Biochemist: A glutamate on one of the target's helices is held by both chains of this antibody Fv. The target is a zinc ribbon domain-containing protein from Aminobacterium, possibly just one domain of it: MKKVCQNCGMPLEDPSLLGSERNGSLSHDYCIYCYRNGAFEQPRITIDEMIEKCIPFMVAEGFDKEKARQMLSEFLPRLHRWRSH

The starting Fv is: VH: DVQLQESGPSLVKPSQTLSLTCSVTGDPDKENQWSWIRKFPGNRLEYMGYVSKRGIRIYNPSLKSRISITRDTSKNQYYLDLNSVTTEDTATYYCANNGKGYWGQGTLVTVSA VL: DIVLTQSPATLSVTPGNSVSLSCRASQSDEYILHWYQQKSHESPRLLIKYSDTYGSGIPSRFRGRGRGTRFRLSINSVETEDFGMYFCQQYYWFKKTFGGGTKLEIK

Backbone model:
């Protein structure tokens, strides 16, 4: 599903939330919080650190903390940023 | 304990904007996000959307051009605006965090000429 | 987008008998499914979360099962307080979708 940020999983239905490429055009893959001017805002963050950053948002949505961690551990590796290739 | 109260008009005319408020008490963390869900007369439920704590608006695509959900964090209030209503928008409207089992009592809104 | 199909639409049962309610997802990789009960004039009540985990205060006669696209809610020895609407709900990539519901009514 292509409607989420490929770094953090945030929904990208609002164009104002899209990140930017070096030439100023909008990113279709990454959100403004993750990616600006063609570069990641946190280029050295690990996937485990990204999982921990995402947990509070899932808990706010109603998930138990450990279930949120489990789901993010299955979900984030599917995103382009984190794929093992 | 968390308590949710929906408020707003019970009757709205077609083509007008339906505006509702959800007032939340007993949420000391203010870490919960509150969604709008509606139940139609045929008992069908529809998830409408929410606004995240970073201000990101997550809407059901079927409503995308008509819906606006906003919040006032200092008042712990959440607002639903649904534009250009028709009789098909007649429903009981809830604010909820349904994953945690928190639901308001619901408010019936009838759209009628 | 995800469609949840619940069947049957209405299920008539004599108290004391057991029933099984079906929820089918349109895509095969959906796993996160909740079940809600809504009685007349009440807000929905969370029965089962994550396919098989009890909500708060839920009697053991309710049981959730499922994987892939097929999920079931079982009620062993239906009690008179169990009549009402039952909804499944699925989370998929931050989208939340409800099924059409099953009405459980007295036979």
């Amino acid at each position: 599903m292509k409607k989420v940020c490929q770094n953090c999983g945030m929904p990208l239905e609002d164009p104002s939330l899209l990140g930017s490429e070096r030439n100023g055009s909008l990113s279709h893959d990454y959100c403004i919080y993750c990616y600006r001017n063609g570069a990641f805002e946190q280029p050295r963050i690990t996937i485990d650190e990204m999982i921990e950053k995402c947990i509070p948002f899932m808990v706010a949505e109603g998930f138990d903390k450990e279930k949120a961690r489990q789901m993010l551990s299955e979900f984030l590796p599917r995103l382009h940023r984190w794929r093992s290739h | 304990d968390v308590q949710l109260q929906e408020s707003g008009p019970s009757l709205v005319k077609p083509s007008q904007t339906l505006s509702l408020t959800c007032s939340v008490t007993g949420d000391p963390d203010k870490e919960n996000q509150w969604s709008w869900i509606r139940k139609f007369p045929g008992n069908r439920l529809e998830y409408m959307g929410y606004v995240s704590k970073r201000g990101i608006r997550i809407y059901n695509p079927s409503l995308k051009s008509r819906i606006s959900i906003t919040r006032d964090t200092s008042k712990n209030q959440y607002y639903l605006d649904l534009n250009s209503v028709t009789t098909e928008d007649t429903a009981t409207y809830y604010c909820a965090n349904n994953g945690k089992g928190y639901w308001g009592q619901g408010t019936l809104v009838t759209v009628s000429a | 987008d995800i469609v949840l199909t619940q069947s049957p639409a209405t299920l008539s049962v004599t108290p004391g008998n057991s029933v099984s309610l079906s929820c089918r997802a349109s895509q095969s990789d959906e796993y996160i499914l909740h079940w809600y009960q809504q009685k007349s004039h009440e807000s929905p009540r969370l029965l089962i979360k994550y396919s098989d985990t009890y909500g708060s205060g839920i009697p053991s006669r309710f049981r959730g099962r499922g994987r892939g696209t097929r999920f079931r809610l079982s009620i062993n020895s239906v009690e008179t307080e169990d009549f009402g609407m039952y909804f499944c709900q699925q989370y998929y990539w931050f989208k939340k979708t409800f099924g059409g519901g099953t009405k459980l009514e007295i036979k």

Structural biologist: That is Glu61, held by H:Tyr50 and L:Lys96. Numbering is sequential along each chain; H: and L: mark the heavy and light chains, and target residues have no prefix. All structures and binding outcomes here come from computation, not measurement.

Biochemist: The first candidate carries L:Glu30Leu and L:Tyr31Phe, at CDR-L1 positions with no steady target contact. Does it gain or lose affinity?

Structural biologist: It is predicted to lose affinity. No reliable pose emerges, so contacts cannot explain why.

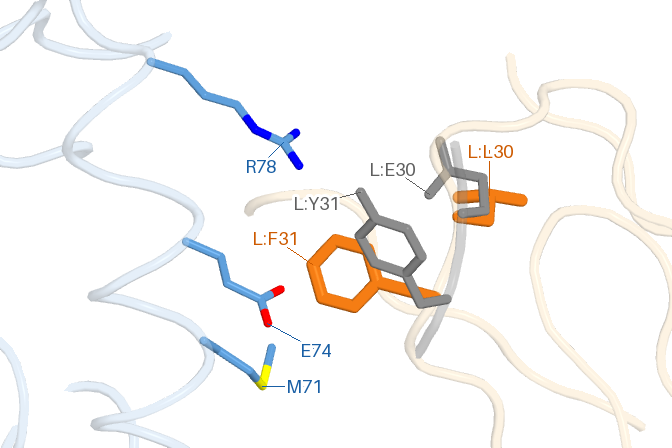
L:Glu30Leu and L:Tyr31Phe near Met71, Glu74 and Arg78, with old side chains gray, new ones orange and target residues blue. The close-ups each come from a single predicted structure, whose polar contacts are dashed; a bond that most other predictions lack is treated as absent in the text.

Biochemist: In CDR-H1, H:Glu31 grazes Ala60, while H:Gln33 packs against it and shares a backbone hydrogen bond. How do H:Glu31Trp and H:Gln33Arg affect binding?

Structural biologist: They sharply erode predicted binding. The pose is uncertain, but two larger side chains may crowd this close backbone approach.

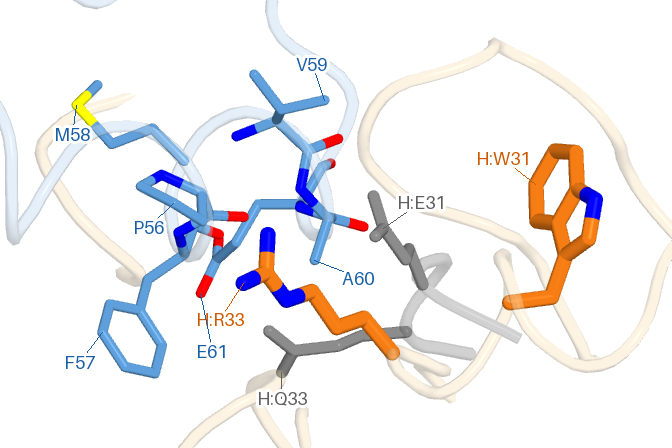
H:Glu31Trp and H:Gln33Arg beside target residues Pro56 through Glu61.

Biochemist: H:Arg54 in CDR-H2 rests on Phe57, and H:Asn97 in CDR-H3 hydrogen-bonds to the Ala60 backbone. What is expected of H:Arg54Tyr with H:Asn97Ala?

Structural biologist: Binding is likely much impaired, with no trustworthy pose. Alanine cannot make that side-chain bond, though either change could be responsible.

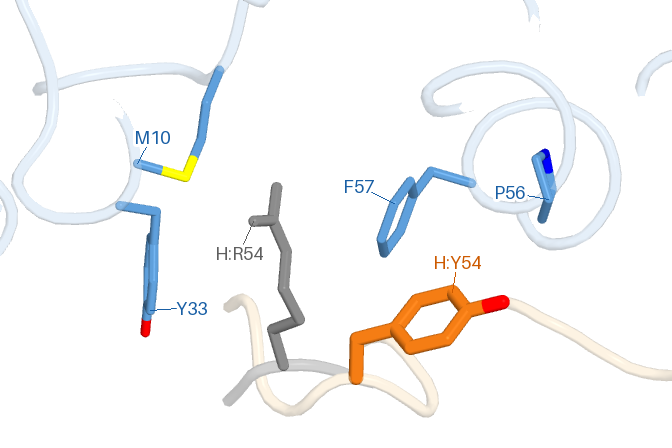
H:Arg54Tyr near Met10, Tyr33, Pro56 and Phe57.

Biochemist: H:Asn97Lys replaces the same Ala60 partner, and L:Phe94Tyr alters a CDR-L3 ring lying on Pro11. What happens to affinity?

Structural biologist: Predicted affinity falls, again without a dependable pose. Lysine may be too long for asparagine's bond, or the added hydroxyl unwelcome.

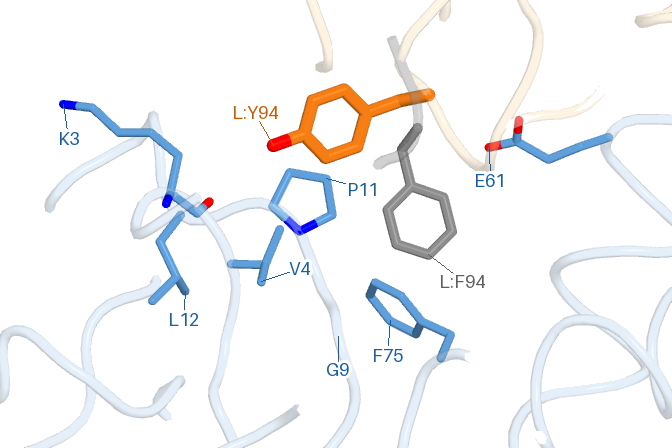
L:Phe94Tyr near Gly9, Pro11 and Glu61.

Biochemist: Would L:Tyr31Phe with L:Thr53Glu, in CDR-L2, keep, gain or lose binding? Neither original residue touches the target steadily.

Structural biologist: It is likely to gain binding, and becomes the current lead. L:Phe31 brushes Met71, and L:Glu53 forms a salt bridge with Lys67, despite the like charge of nearby Asp64. L:Lys95 also pairs with Glu13. Neither change can take sole credit.

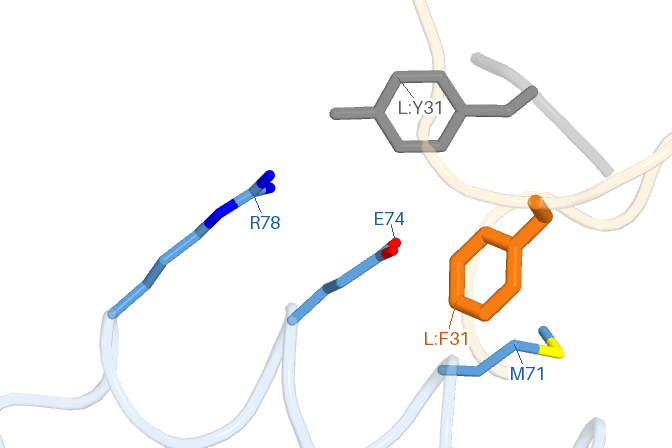
L:Tyr31Phe near Met71, Glu74 and Arg78.

Biochemist: In the current lead, L:Ile32 only skims Lys67. Does L:Ile32Val gain or lose affinity?

Structural biologist: It gains affinity in the prediction and is carried forward. Valine packs on Phe63 and Met71, as isoleucine does in the starting design, while L:Glu30 and L:Tyr92 reach Phe75. Losing a methyl group perhaps lets the light chain settle better on this hydrophobic patch.

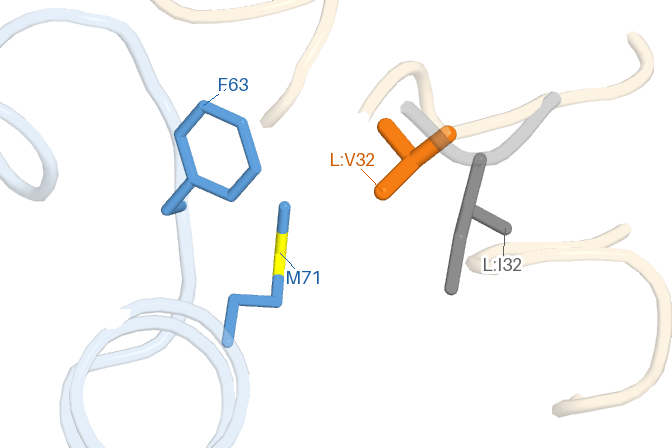
L:Ile32Val beside Phe63 and Met71.

Biochemist: L:Glu30 now lies on Phe75 and pairs with Arg78, and H:Ile58 in CDR-H2 grazes Leu17. What do L:Glu30Leu and H:Ile58Arg do to binding?

Structural biologist: They erode it severely in the model. Leucine keeps Phe75 but forfeits the salt bridge, and arginine finds no steady partner. The heavy chain's hydrogen bonds to the Val59 and Ala60 backbone also vanish.

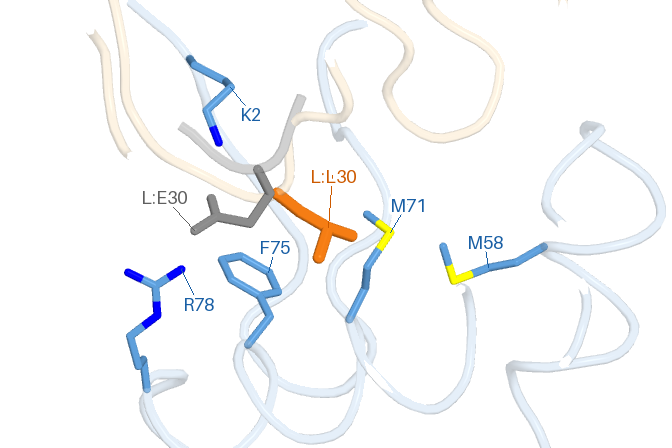
L:Glu30Leu near Met71, Phe75 and Arg78.

Biochemist: And the expected outcome of H:Ile58Arg alone, at that light contact with Leu17?

Structural biologist: Likely impaired relative to the current lead, though less severely. Arginine again contacts nothing steadily, and H:Lys64 loses its salt bridge to Asp14. A long, charged side chain seems ill suited beside Leu17, and the comparison suggests L:Glu30Leu carries its own cost.

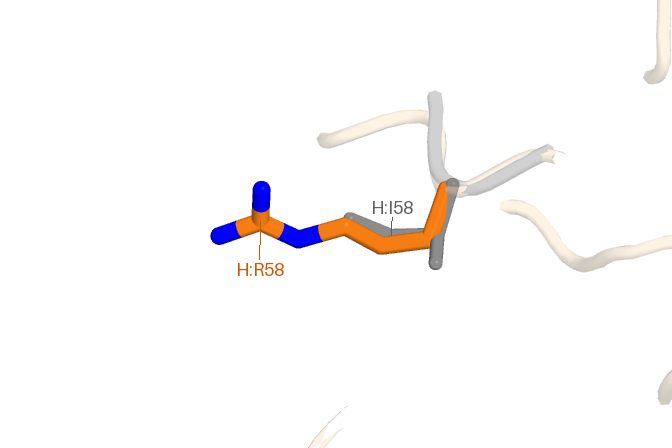
H:Ile58Arg, with no target residue close enough to be drawn.

Biochemist: H:Tyr50 in CDR-H2 packs on Glu61 and hydrogen-bonds to it. How does affinity respond to H:Tyr50Phe?

Structural biologist: Predicted affinity holds about steady, so the current lead stays. The ring still lies on Glu61, and H:Gln33 joins it there. The hydroxyl appears dispensable.

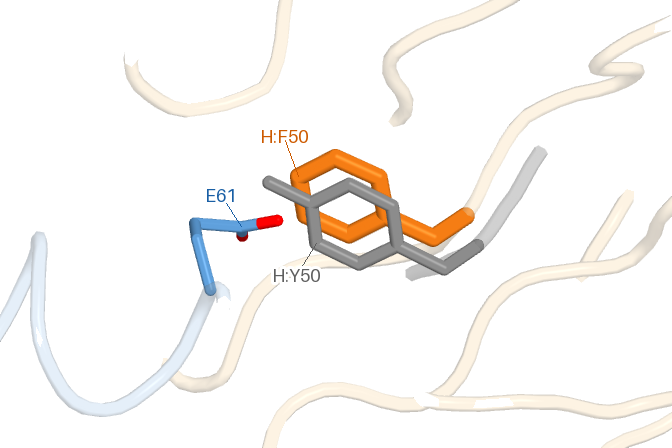
H:Tyr50Phe beside Glu61.

Biochemist: L:Phe94 now covers Met10, Pro11 and Leu17, and H:Ile58 just reaches Leu17. Would L:Phe94Ile with H:Ile58Leu keep, gain or lose binding?

Structural biologist: It is likely to lose binding. H:Leu58 grazes Leu17 as before, but L:Ile94 retains only Pro11, and neighboring CDR-L3 contacts drop away. Isoleucine probably cannot span the patch as a ring does, though the changes are not separated.

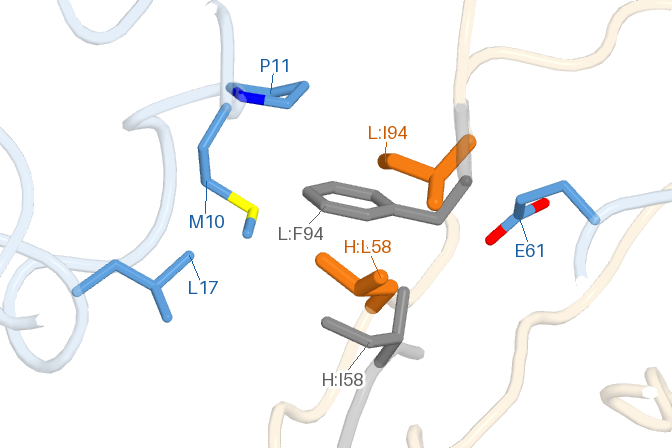
L:Phe94Ile and H:Ile58Leu near Met10, Pro11, Leu17 and Glu61.

Biochemist: L:Tyr50 in CDR-L2 packs on Asp64 and Lys67 and hydrogen-bonds to Asp64's side chain and backbone. Does L:Tyr50Pro gain or lose affinity when paired with L:Phe94Leu on the Pro11 patch?

Structural biologist: The pair is predicted to lose a great deal, and no credible pose emerges. Two well-engaged rings go at once, and proline cannot supply tyrosine's hydrogen bonds.

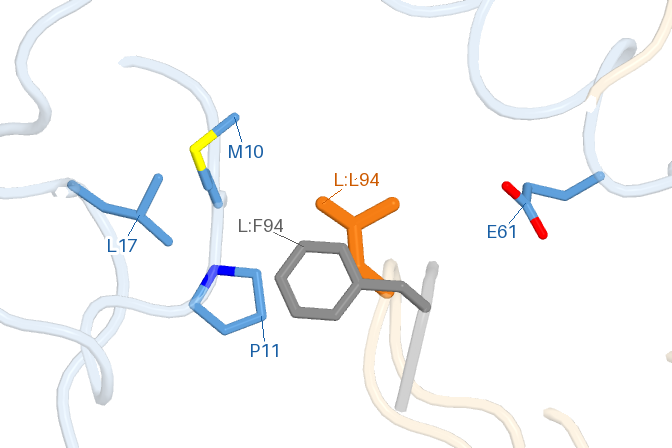
L:Phe94Leu near Met10, Pro11, Leu17 and Glu61.

Biochemist: How does H:Asn97Asp alone, at the hydrogen bond to Ala60's backbone, affect binding?

Structural biologist: It greatly erodes predicted binding. Aspartate makes no steady contact, and the bonds from H:Gln33 to Ala60 and H:Lys100 to Val59 disappear too. The shape is similar, but aspartate cannot donate a hydrogen bond to a carbonyl. Asparagine's amide probably anchors this network, consistent with the alanine and lysine candidates.

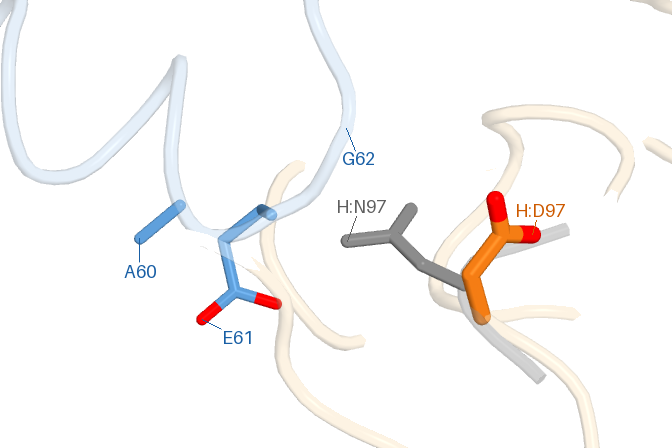
H:Asn97Asp near Ala60, Glu61 and Gly62.

Biochemist: L:Glu30 touches Phe75 and pairs with Arg78, while L:Glu53 pairs with Lys67. What is expected of L:Glu30Gln with L:Glu53Gln?

Structural biologist: Binding is likely comparable, and the current lead stays. Both salt bridges go, but L:Gln30 keeps Phe75, and new hydrogen bonds link H:Gln33 to Glu61 and L:Tyr91 to Gly62. These may compensate; either way, neither charge looks essential.

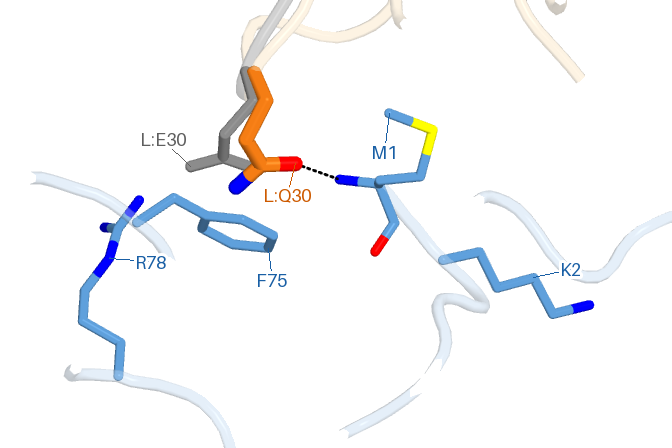
L:Glu30Gln near Met1, Lys2, Phe75 and Arg78.

Biochemist: H:Arg54 lies against Tyr33 and Phe57. What does H:Arg54Trp do to affinity?

Structural biologist: Predicted affinity falls. Tryptophan packs on Pro56, Phe57 and Ala60, but the pose shifts, and contacts with Asp14 and Val59 are lost. A rigid ring may fit here less readily than flexible arginine.

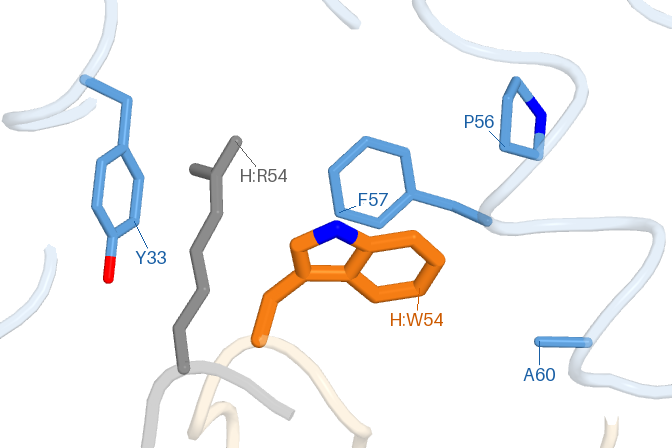
H:Arg54Trp near Tyr33, Pro56, Phe57 and Ala60.

Biochemist: H:Asn32 in CDR-H1 brushes Ala60, and L:Tyr91 in CDR-L3 packs on Phe63. Would H:Asn32Tyr with L:Tyr91Leu keep, gain or lose binding?

Structural biologist: It is likely to gain binding, and becomes the current lead. H:Tyr32 only skims Val59 and Ala60, and L:Leu91 only skims Phe63, so their own contacts explain little. The benefit may be indirect: H:Glu31 now packs on Val59, and H:Lys100 trades Val59 for a salt bridge with Asp64.

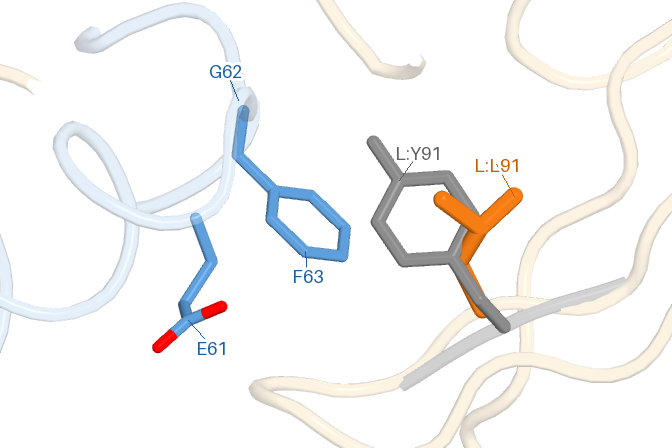
L:Tyr91Leu near Glu61, Gly62 and Phe63.

Biochemist: Which design comes out best overall?

Structural biologist: That one, carrying H:Asn32Tyr, L:Tyr31Phe, L:Ile32Val, L:Thr53Glu and L:Tyr91Leu. It is predicted to bind far better than the start, with moderate confidence in the interface: VH: DVQLQESGPSLVKPSQTLSLTCSVTGDPDKEYQWSWIRKFPGNRLEYMGYVSKRGIRIYNPSLKSRISITRDTSKNQYYLDLNSVTTEDTATYYCANNGKGYWGQGTLVTVSA VL: DIVLTQSPATLSVTPGNSVSLSCRASQSDEFVLHWYQQKSHESPRLLIKYSDEYGSGIPSRFRGRGRGTRFRLSINSVETEDFGMYFCQQLYWFKKTFGGGTKLEIK

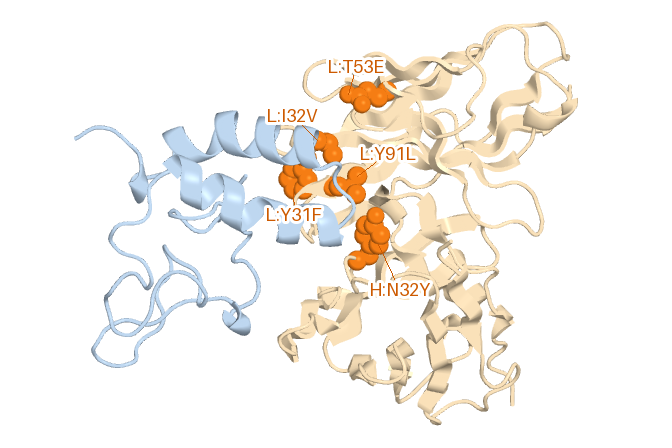
The final complex, with the target pale blue, the binder pale orange and side chains differing from the start as orange spheres.

Biochemist: What does this target want from a binder?

Structural biologist: The predictions favor a neutral hydrogen-bond donor, H:Asn97, at the Ala60 backbone, with H:Gln33 alongside. Glu61 is met by L:Lys96 and a ring at H:50, hydroxyl optional, and Asp64 by L:Tyr50, L:Lys49 and H:Lys100. The hydrophobic patches suit compact L:Val32 on Phe63 and Met71, and aromatic L:Phe94 across Met10, Pro11 and Leu17. Glutamate or glutamine serves at L:30 and L:53.

They disfavor aspartate at H:97, arginine at H:58, tryptophan at H:54 and probably leucine at L:30. On the weaker evidence of paired changes, they also argue against enlarging H:31 and H:33 together or removing the rings at L:50 and L:94.